Scientist: The target is uS8, a protein of the small ribosomal subunit, from the Patescibacteria group.

Its sequence is: MKNKKTKKKIGNINYPVGDFLTRLKNGSLAGKKTVEVQPSRLIAAVAKVLREENYLEEIREEEKQLVLRMSYRKKEPVITDIKLISKPGLRIYITRDEIEKRRSPSILIVSTPKGVMSSREAIKKGVGGEVIAEIL

The starting nanobody, numbered sequentially like the target, is: QVQLVESGGGLVQPGGSLRLSCAASRSLDDFLSVGWYRQAPGKERESVASHTTFGNANYADSVKGRFTISRDNAKNTVYLQMNSLKPEDTAVYYCTTLDLDTLERSWGQGTQVTVSS

In silico complex, binder last:
């Protein structure tokens, strides 16, 4: 009796923002100048936060793709690591007070009722939310 | 599925100004980009200006410094301020959007701009 194989496993298709961030981390480690990604509402929001925090130098739209130019300082990437915090099936939340008590210089990307923003902006706006990622 | 309604076209003398408006039936936050194309008689439709959800504005070289794209998110409206108009700017101007989720491009009906003495 043959085993049923219904579908090929697709990497991060059920978590496109996670795939985006992994590709960005890998691109940074490889010294790439740009990374291309298919946009979504969440990916665009996260990319905007990364640009506002100067992890990206520029974001362009070309042929329906986002083209992200990576920031470098003295020929080294500004992004040194990206840690995915929330995952499908395991959503991690943080309050404004918990953000404020952090001792790390890293930036969190937080999905809040007031939009996707950095941990610094979340403190200013007095909100907490779901932690998508930590950027070092 | 968005409806785009252009207005503000017309006849203007060389050196004059016009402001085009495009009212969208949905929030401008739904789009990766909004912008303007134009088509002169006998020519292909060409990009004039675009404005991304990230705040970037891009312009064709032929209009750079003379045209300015802007948006009013509260009114779901995109603008094209056209200054120092030349006869070569004569065309039908089309508002366009690129949907953030579907990646479908949508077009308005167009508005005629004629620059003539």
């Amino acid at each position: 009796m043959k085993n049923k194989k219904t579908k090929k496993k697709i990497g991060n298709i059920n978590y496109p923002v996670g795939d985006f961030l992994t590709r960005l981390k890998n691109g940074s480690l490889a010294g790439k100048k740009t990374v291309e990604v298919q946009p979504s509402r969440l990916i665009a929001a996260v990319a905007k936060v990364l640009r506002e925090e100067n992890y990206l130098e520029e974001i362009r739209e070309e042929e329906k793709q986002l083209v992200l130019r990576m920031s470098y300082r003295k020929k080294e990437p500004v992004i040194t690591d990206i840690k995915l915090i929330s995952k499908p099936g395991l959503r991690i939340y943080i309050t404004r007070d918990e953000i404020e008590k952090r001792r790390s210089p890293s930036i969190l990307i937080v999905s809040t009722p007031k939009g996707v923003m950095s941990s610094r902006e979340a403190i200013k706006k007095g909100v907490g939310g779901e932690v998508i990622a930590e950027i070092l | 599925q968005v409806q785009l309604v252009e207005s503000g076209g017309g006849l203007v003398q060389p050196g004059g100004s016009l402001r085009l408006s495009c009212a969208a039936s949905r929030s401008l936050d739904d789009f990766l980009s909004v912008g303007w194309y134009r088509q002169a008689p006998g020519k292909e439709r060409e990009s004039v200006a675009s404005h991304t959800t990230f705040g970037n504005a891009n312009y064709a070289d032929s209009v750079k410094g003379r045209f300015t794209i802007s948006r009013d998110n509260a009114k779901n409206t995109v603008y094209l301020q056209m200054n120092s108009l030349k006869p070569e700017d004569t065309a039908v101007y089309y508002c366009t959007t690129l949907d953030l989720d579907t990646l479908e491009r949508s077009w308005g009906q167009g508005t005629q701009v004629t620059v003539s003495s």

Where is the site?

Colleague: It spans a helical face bearing the target's Arg41, Ala44, Lys48 and Arg51, a strand from Glu57 to Glu62, and nearby Pro39, Lys64 and Leu66. Every structure and binding verdict here is computed, not measured.

Scientist: Does L32F, in CDR1, undermine predicted binding?

Colleague: Yes, it undermines it. The binder's Leu32 rests against the target's Pro39, Glu61 and Leu66. Phenylalanine trades Glu61 for Ala44, and the binder's Asp30 loses its salt bridge to Arg41, which may be the cost. We keep the starting design as parent.

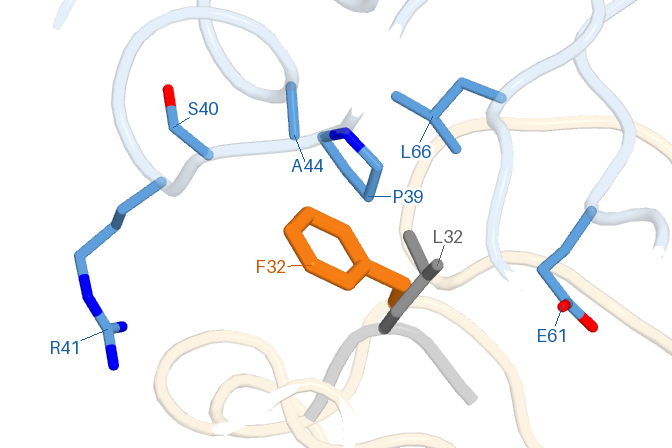
L32F near the target's Pro39, Ala44, Glu61 and Leu66, with the old side chain gray, the new orange and target residues blue. In every panel, a dashed line is a polar contact in that particular model; a bond that most other predictions lack is treated as absent in the text.

Scientist: Where does N56D/L103V stand against the parent?

Colleague: Ahead in the predictions, so it becomes the parent. In CDR2, Asp56 keeps asparagine's hydrogen bond to the target's Ile59 backbone and adds a salt bridge to Arg51. In CDR3, Val103 retains leucine's contacts with Pro39 and Lys64 but leaves Gln38. The charge pair is a plausible cause, though this step cannot separate the mutations.

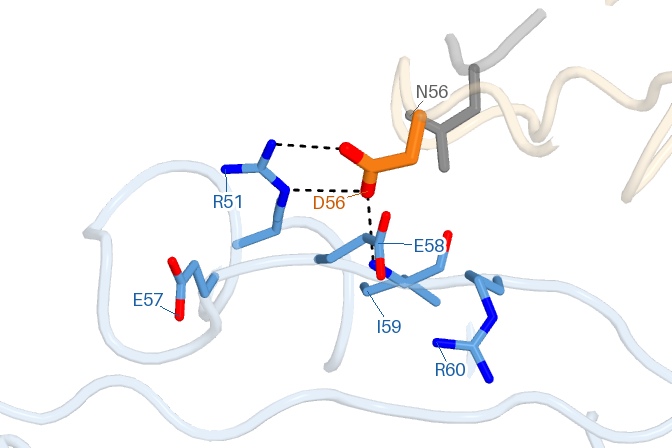
N56D with the target's Arg51, Glu58 and Ile59.

Scientist: If we make L32F/F54H, do we lose affinity?

Colleague: Yes, predicted affinity falls. Phe54, in CDR2, lies against the target's Ala44, Ala47, Lys48, Ile59 and Leu66. Histidine keeps only Ala44 and Lys48, adding a hydrogen bond to the Ala44 backbone. Phe32 leaves Pro39 and Leu66 for Ala44. Both abandon Leu66, so lost hydrophobic contact may be responsible.

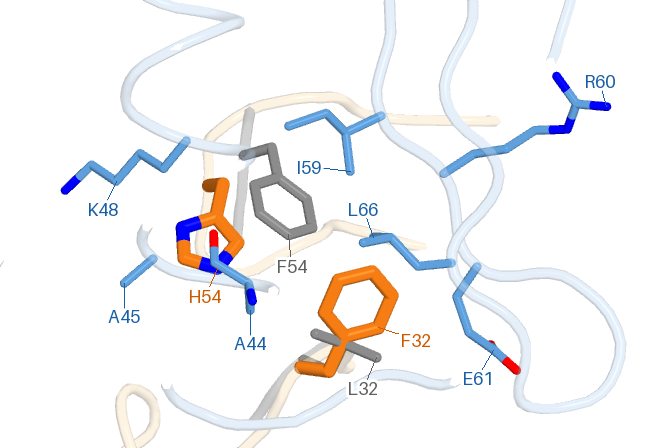
L32F/F54H near the target's Ala44, Lys48, Ile59 and Leu66.

Scientist: Does L100F, in CDR3, undercut the parent?

Colleague: Yes, modelled binding weakens. Leucine leans on the target's Arg41, and the ring also reaches Ser40 and Ala44. However, the binder's Phe54 loses Ala47 and its Val103 loses Pro39, so the bulk may unsettle other contacts.

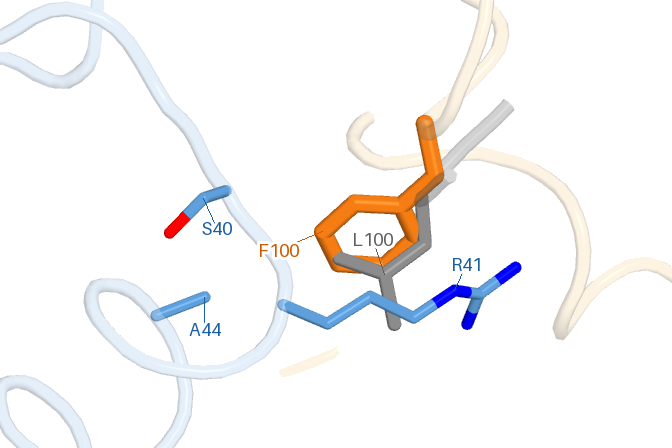
L100F with the target's Ser40, Arg41 and Ala44.

Scientist: Where does F54H/L100V land?

Colleague: Far behind the parent, as computed. Val100 still touches the target's Arg41. His54 hydrogen-bonds to the Ala44 backbone and keeps Lys48 and Ile59, but loses Ala47 and Leu66. Shrinking both side chains may leave too little nonpolar contact.

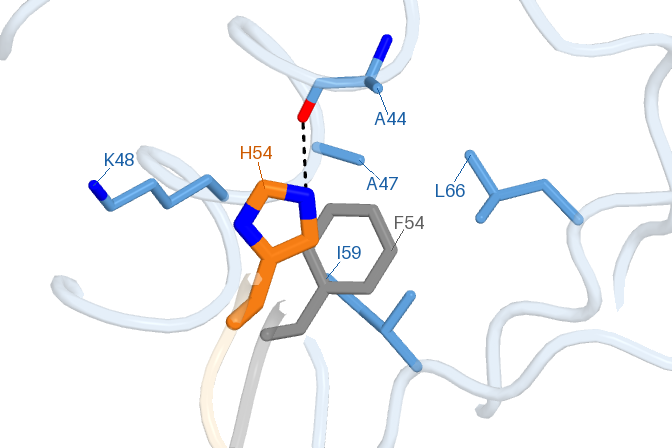
F54H with the target's Ala44, Ala47, Lys48, Ile59 and Leu66.

Scientist: Does T52V/L100F cost affinity?

Colleague: No, predicted affinity is about the same, and the parent stays. Thr52, in CDR2, hydrogen-bonds to the target's Ile59 backbone and touches Arg60. Valine gives up that bond but nestles along Ile59, Arg60 and Glu61, while the binder's Asp56 gains a backbone-to-backbone bond with Ile59. Phe100 again reaches Ser40 and Ala44. Since L100F alone does worse, valine appears to compensate.

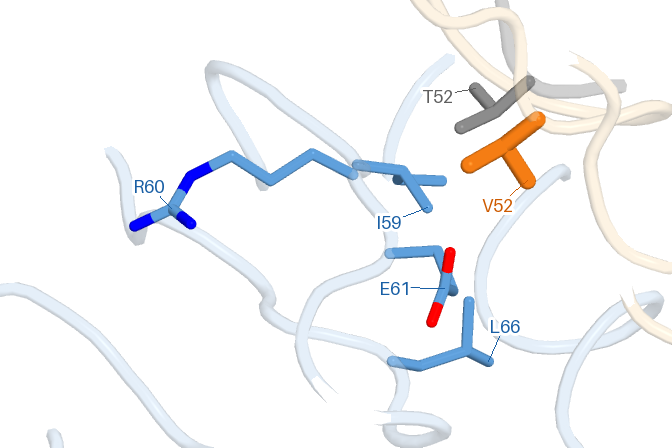
T52V with the target's Ile59, Arg60, Glu61 and Leu66.

Scientist: Does F54W undermine the parent's hold?

Colleague: Yes, severely, in the predictions. Tryptophan keeps most of phenylalanine's contacts and hydrogen-bonds to the target's Ala44 backbone, but loses Ala47, and the binder's Leu32 comes off Leu66. Crowding is possible, though these changes hardly explain so large a drop.

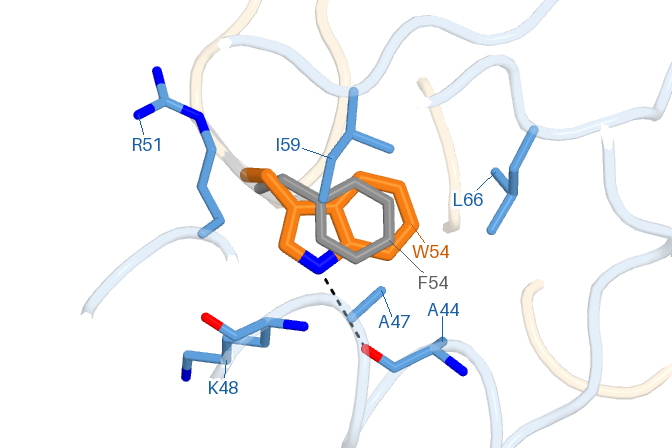
F54W with the target's Ala44, Ala47, Lys48, Ile59 and Leu66.

Scientist: How does S33Y/T52G compare with the parent?

Colleague: It is predicted to fall far behind. Ser33, in CDR1, hydrogen-bonds to the target's Glu61; tyrosine bonds to the backbone of Glu61 and Glu63. Gly52 loses threonine's hold on Ile59 and Arg60. The nanobody shifts, breaking Asp56's salt bridge and bringing its Arg26 near the target's like-charged Arg41. Either mutation could drive that shift.

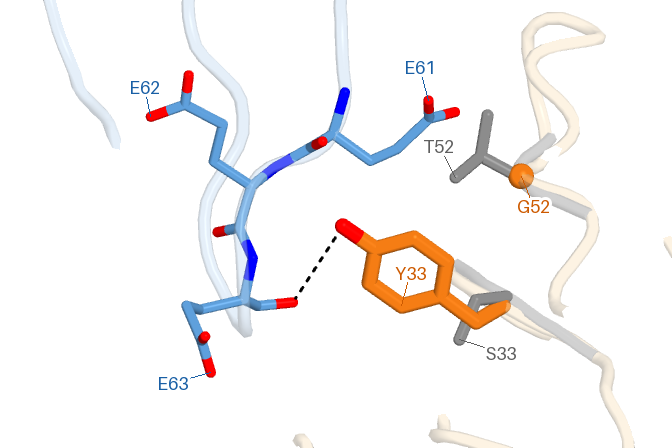
S33Y/T52G near the target's Glu61, Glu62 and Glu63, with the old binder laid onto the new pose.

Scientist: If we make F54W/D101V, does affinity suffer?

Colleague: Yes, predicted affinity falls sharply. The nanobody cannot be placed reliably, so its new contacts are unknown. Tryptophan already fares badly alone, and valine cannot form the salt bridge that Asp101, in CDR3, makes with the target's Arg41.

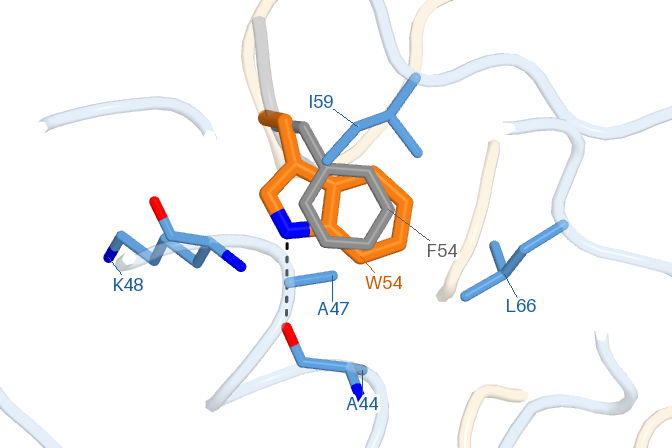
F54W with the target's Ala44, Ala47, Lys48, Ile59 and Leu66.

Scientist: Does L32F alone undermine the current parent?

Colleague: No, it keeps pace in the predictions, without being carried forward. The ring retains the target's Pro39 and exchanges Leu66 for Ser40 and Ala44. This parent already lacks the Asp30 salt bridge, which may be why the mutation costs less here.

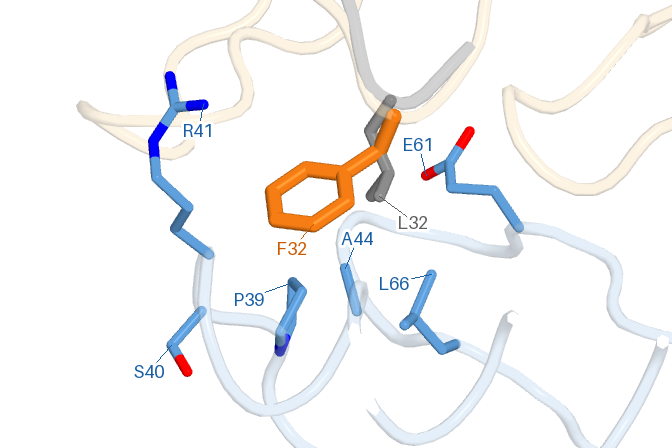
L32F with the target's Pro39, Ser40, Ala44 and Leu66.

Scientist: Where does T52S stand?

Colleague: Behind the parent in computed binding. Serine keeps a hydroxyl yet loses threonine's contacts with the target's Ile59 and Arg60, and the binder's Ser33 lets go of Glu61. A branched side chain seems to help seat this position against the strand.

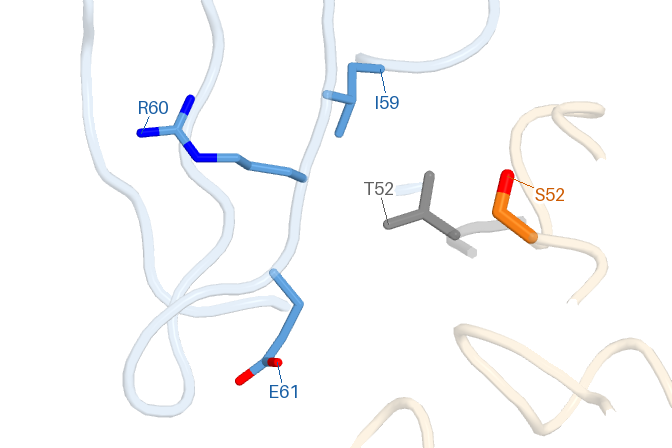
T52S with the target's Ile59, Arg60 and Glu61.

Scientist: With T52V/F54H, do we lose affinity?

Colleague: No, we gain predicted affinity, and this becomes the parent. Val52 replaces threonine's hydrogen bond with close contact along the target's Ile59, Arg60, Glu61 and Leu66, and the binder's Asp56 again pairs its backbone with Ile59. His54 keeps only Lys48. Valine may cover the hydrophobic surface that histidine vacates, but neither mutation is tested alone.

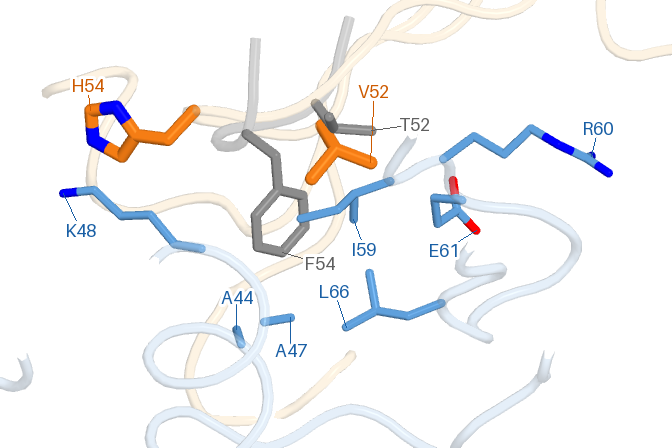
T52V/F54H with the target's Lys48, Ile59, Arg60, Glu61 and Leu66.

Scientist: Does R105W, in CDR3, undermine that parent?

Colleague: Yes, predicted binding is much weaker. Arg105 forms a salt bridge with the target's Glu61, whereas tryptophan only grazes Glu61 and Lys64. The binder's Ser33 loses Glu61 too. That carboxylate appears to favor a positive partner.

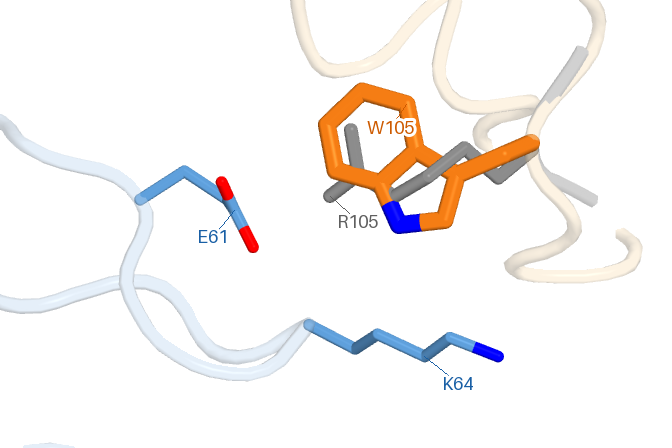
R105W with the target's Glu61 and Lys64.

Scientist: Where does H54Y/N58D rank?

Colleague: Behind the parent, by prediction. Tyr54 adds the target's Ala44 to histidine's Lys48 contact. Asn58, in CDR2, rests against Arg60; aspartate adds a salt bridge there but also sits near the negative Glu62. Repulsion or the larger ring could outweigh the gains.

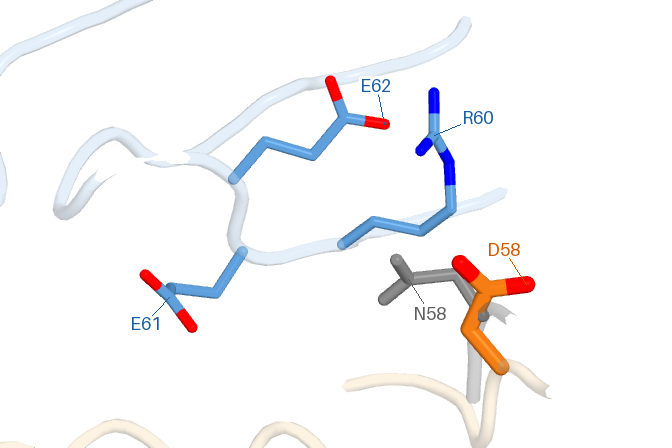
N58D with the target's Arg60, Glu61 and Glu62.

Scientist: If we make A57R, do we lose affinity?

Colleague: No, predicted affinity is roughly kept, and the parent stays. Ala57, in CDR2, only brushes the target's Glu58, and arginine finds no lasting partner. A charge probably adds little without a contact.

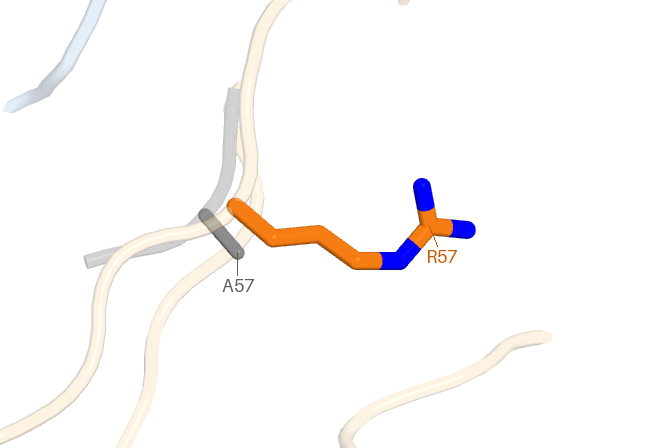
A57R, with no target residue close enough to be drawn.

Scientist: Does S33N undercut the parent?

Colleague: Yes, heavily, in the modelled complex. Asparagine still hydrogen-bonds to the target's Glu61 but loses serine's snug fit against it. The binder's Arg105 loses its salt bridge, and its Asn58 leaves Arg60. The larger side chain may disrupt the arrangement around Glu61.

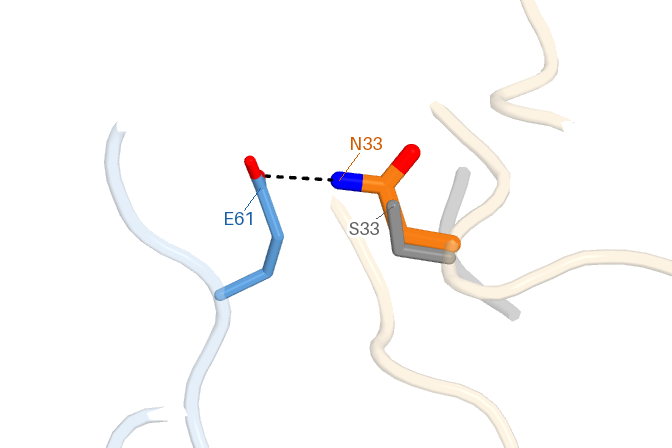
S33N with the target's Glu61.

Scientist: Where does S33A stand?

Colleague: Ahead in predicted binding, making it the new parent. Alanine gives up serine's hydrogen bond but stays against the target's Glu61. The binder's Ser50 now bonds to Glu61, and its Asn58 to that residue's backbone. Small size seems to matter more than a hydroxyl, perhaps letting neighbors reach the glutamate.

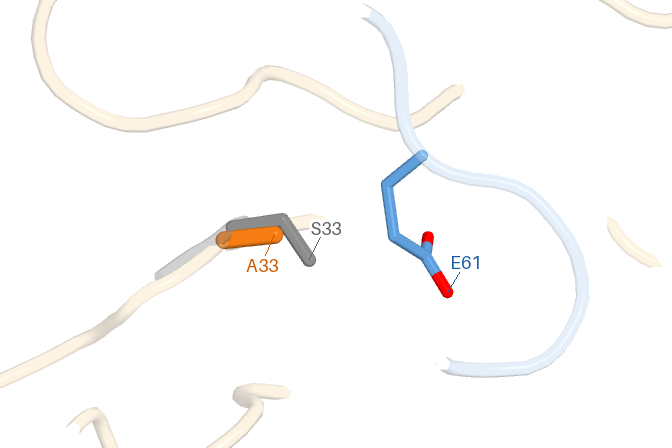
S33A with the target's Glu61.

Scientist: Does D56N cost affinity?

Colleague: Yes, predicted affinity falls. Asparagine keeps the hydrogen bonds to the target's Ile59 backbone but loses the Arg51 salt bridge, and the binder's Asn58 loses its bond to Glu61. This isolates position 56 and suggests that its charge matters, so aspartate stays.

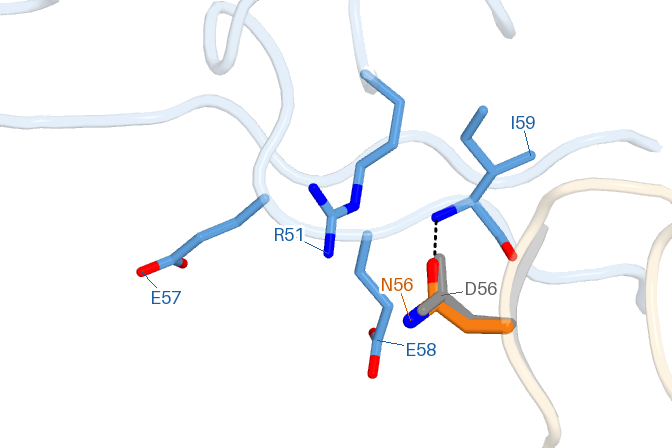
D56N with the target's Arg51, Glu58 and Ile59.

Scientist: Which design comes out best overall?

Colleague: The one carrying S33A/T52V/F54H/N56D/L103V. Its predicted binding is far better than the start's, and its interface is modelled with confidence.

Its sequence is: QVQLVESGGGLVQPGGSLRLSCAASRSLDDFLAVGWYRQAPGKERESVASHVTHGDANYADSVKGRFTISRDNAKNTVYLQMNSLKPEDTAVYYCTTLDLDTVERSWGQGTQVTVSS

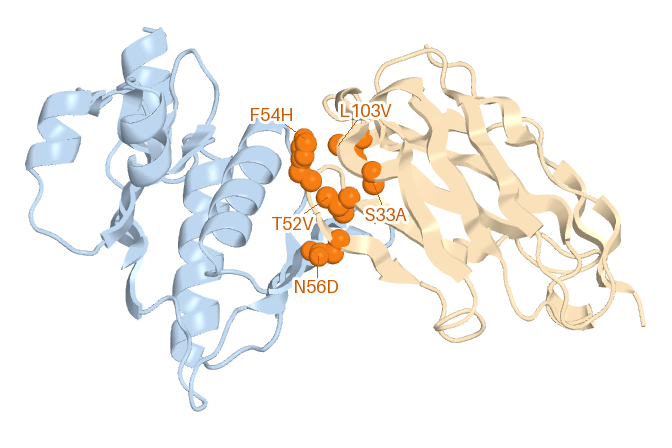
The final complex, with the target pale blue, the binder pale orange and side chains that differ from the start as orange spheres.

Scientist: So what does this target want from a binder?

Colleague: The predictions favor a close fit along the target's Ile59 to Glu61 strand, with matched charges around it. On the binder, that means aspartate at 56 for Arg51, arginine at 105 for Glu61, and a small alanine at 33, with Ser50 and Asn58 supplying hydrogen bonds. Valine at 52 covers Ile59 and Leu66, and histidine at 54 is favored only alongside it. The binder's Leu32 and Val103 rest against Pro39, while its Leu100 and Asp101 meet Arg41, though the aspartate's contribution is never isolated.

The predictions argue against larger residues at 33, serine at 52, tryptophan at 54 or 105, and removing the charge at 56. Phenylalanine at 32 or 100 offers no gain, and an added charge deserves caution when a like charge sits beside its partner.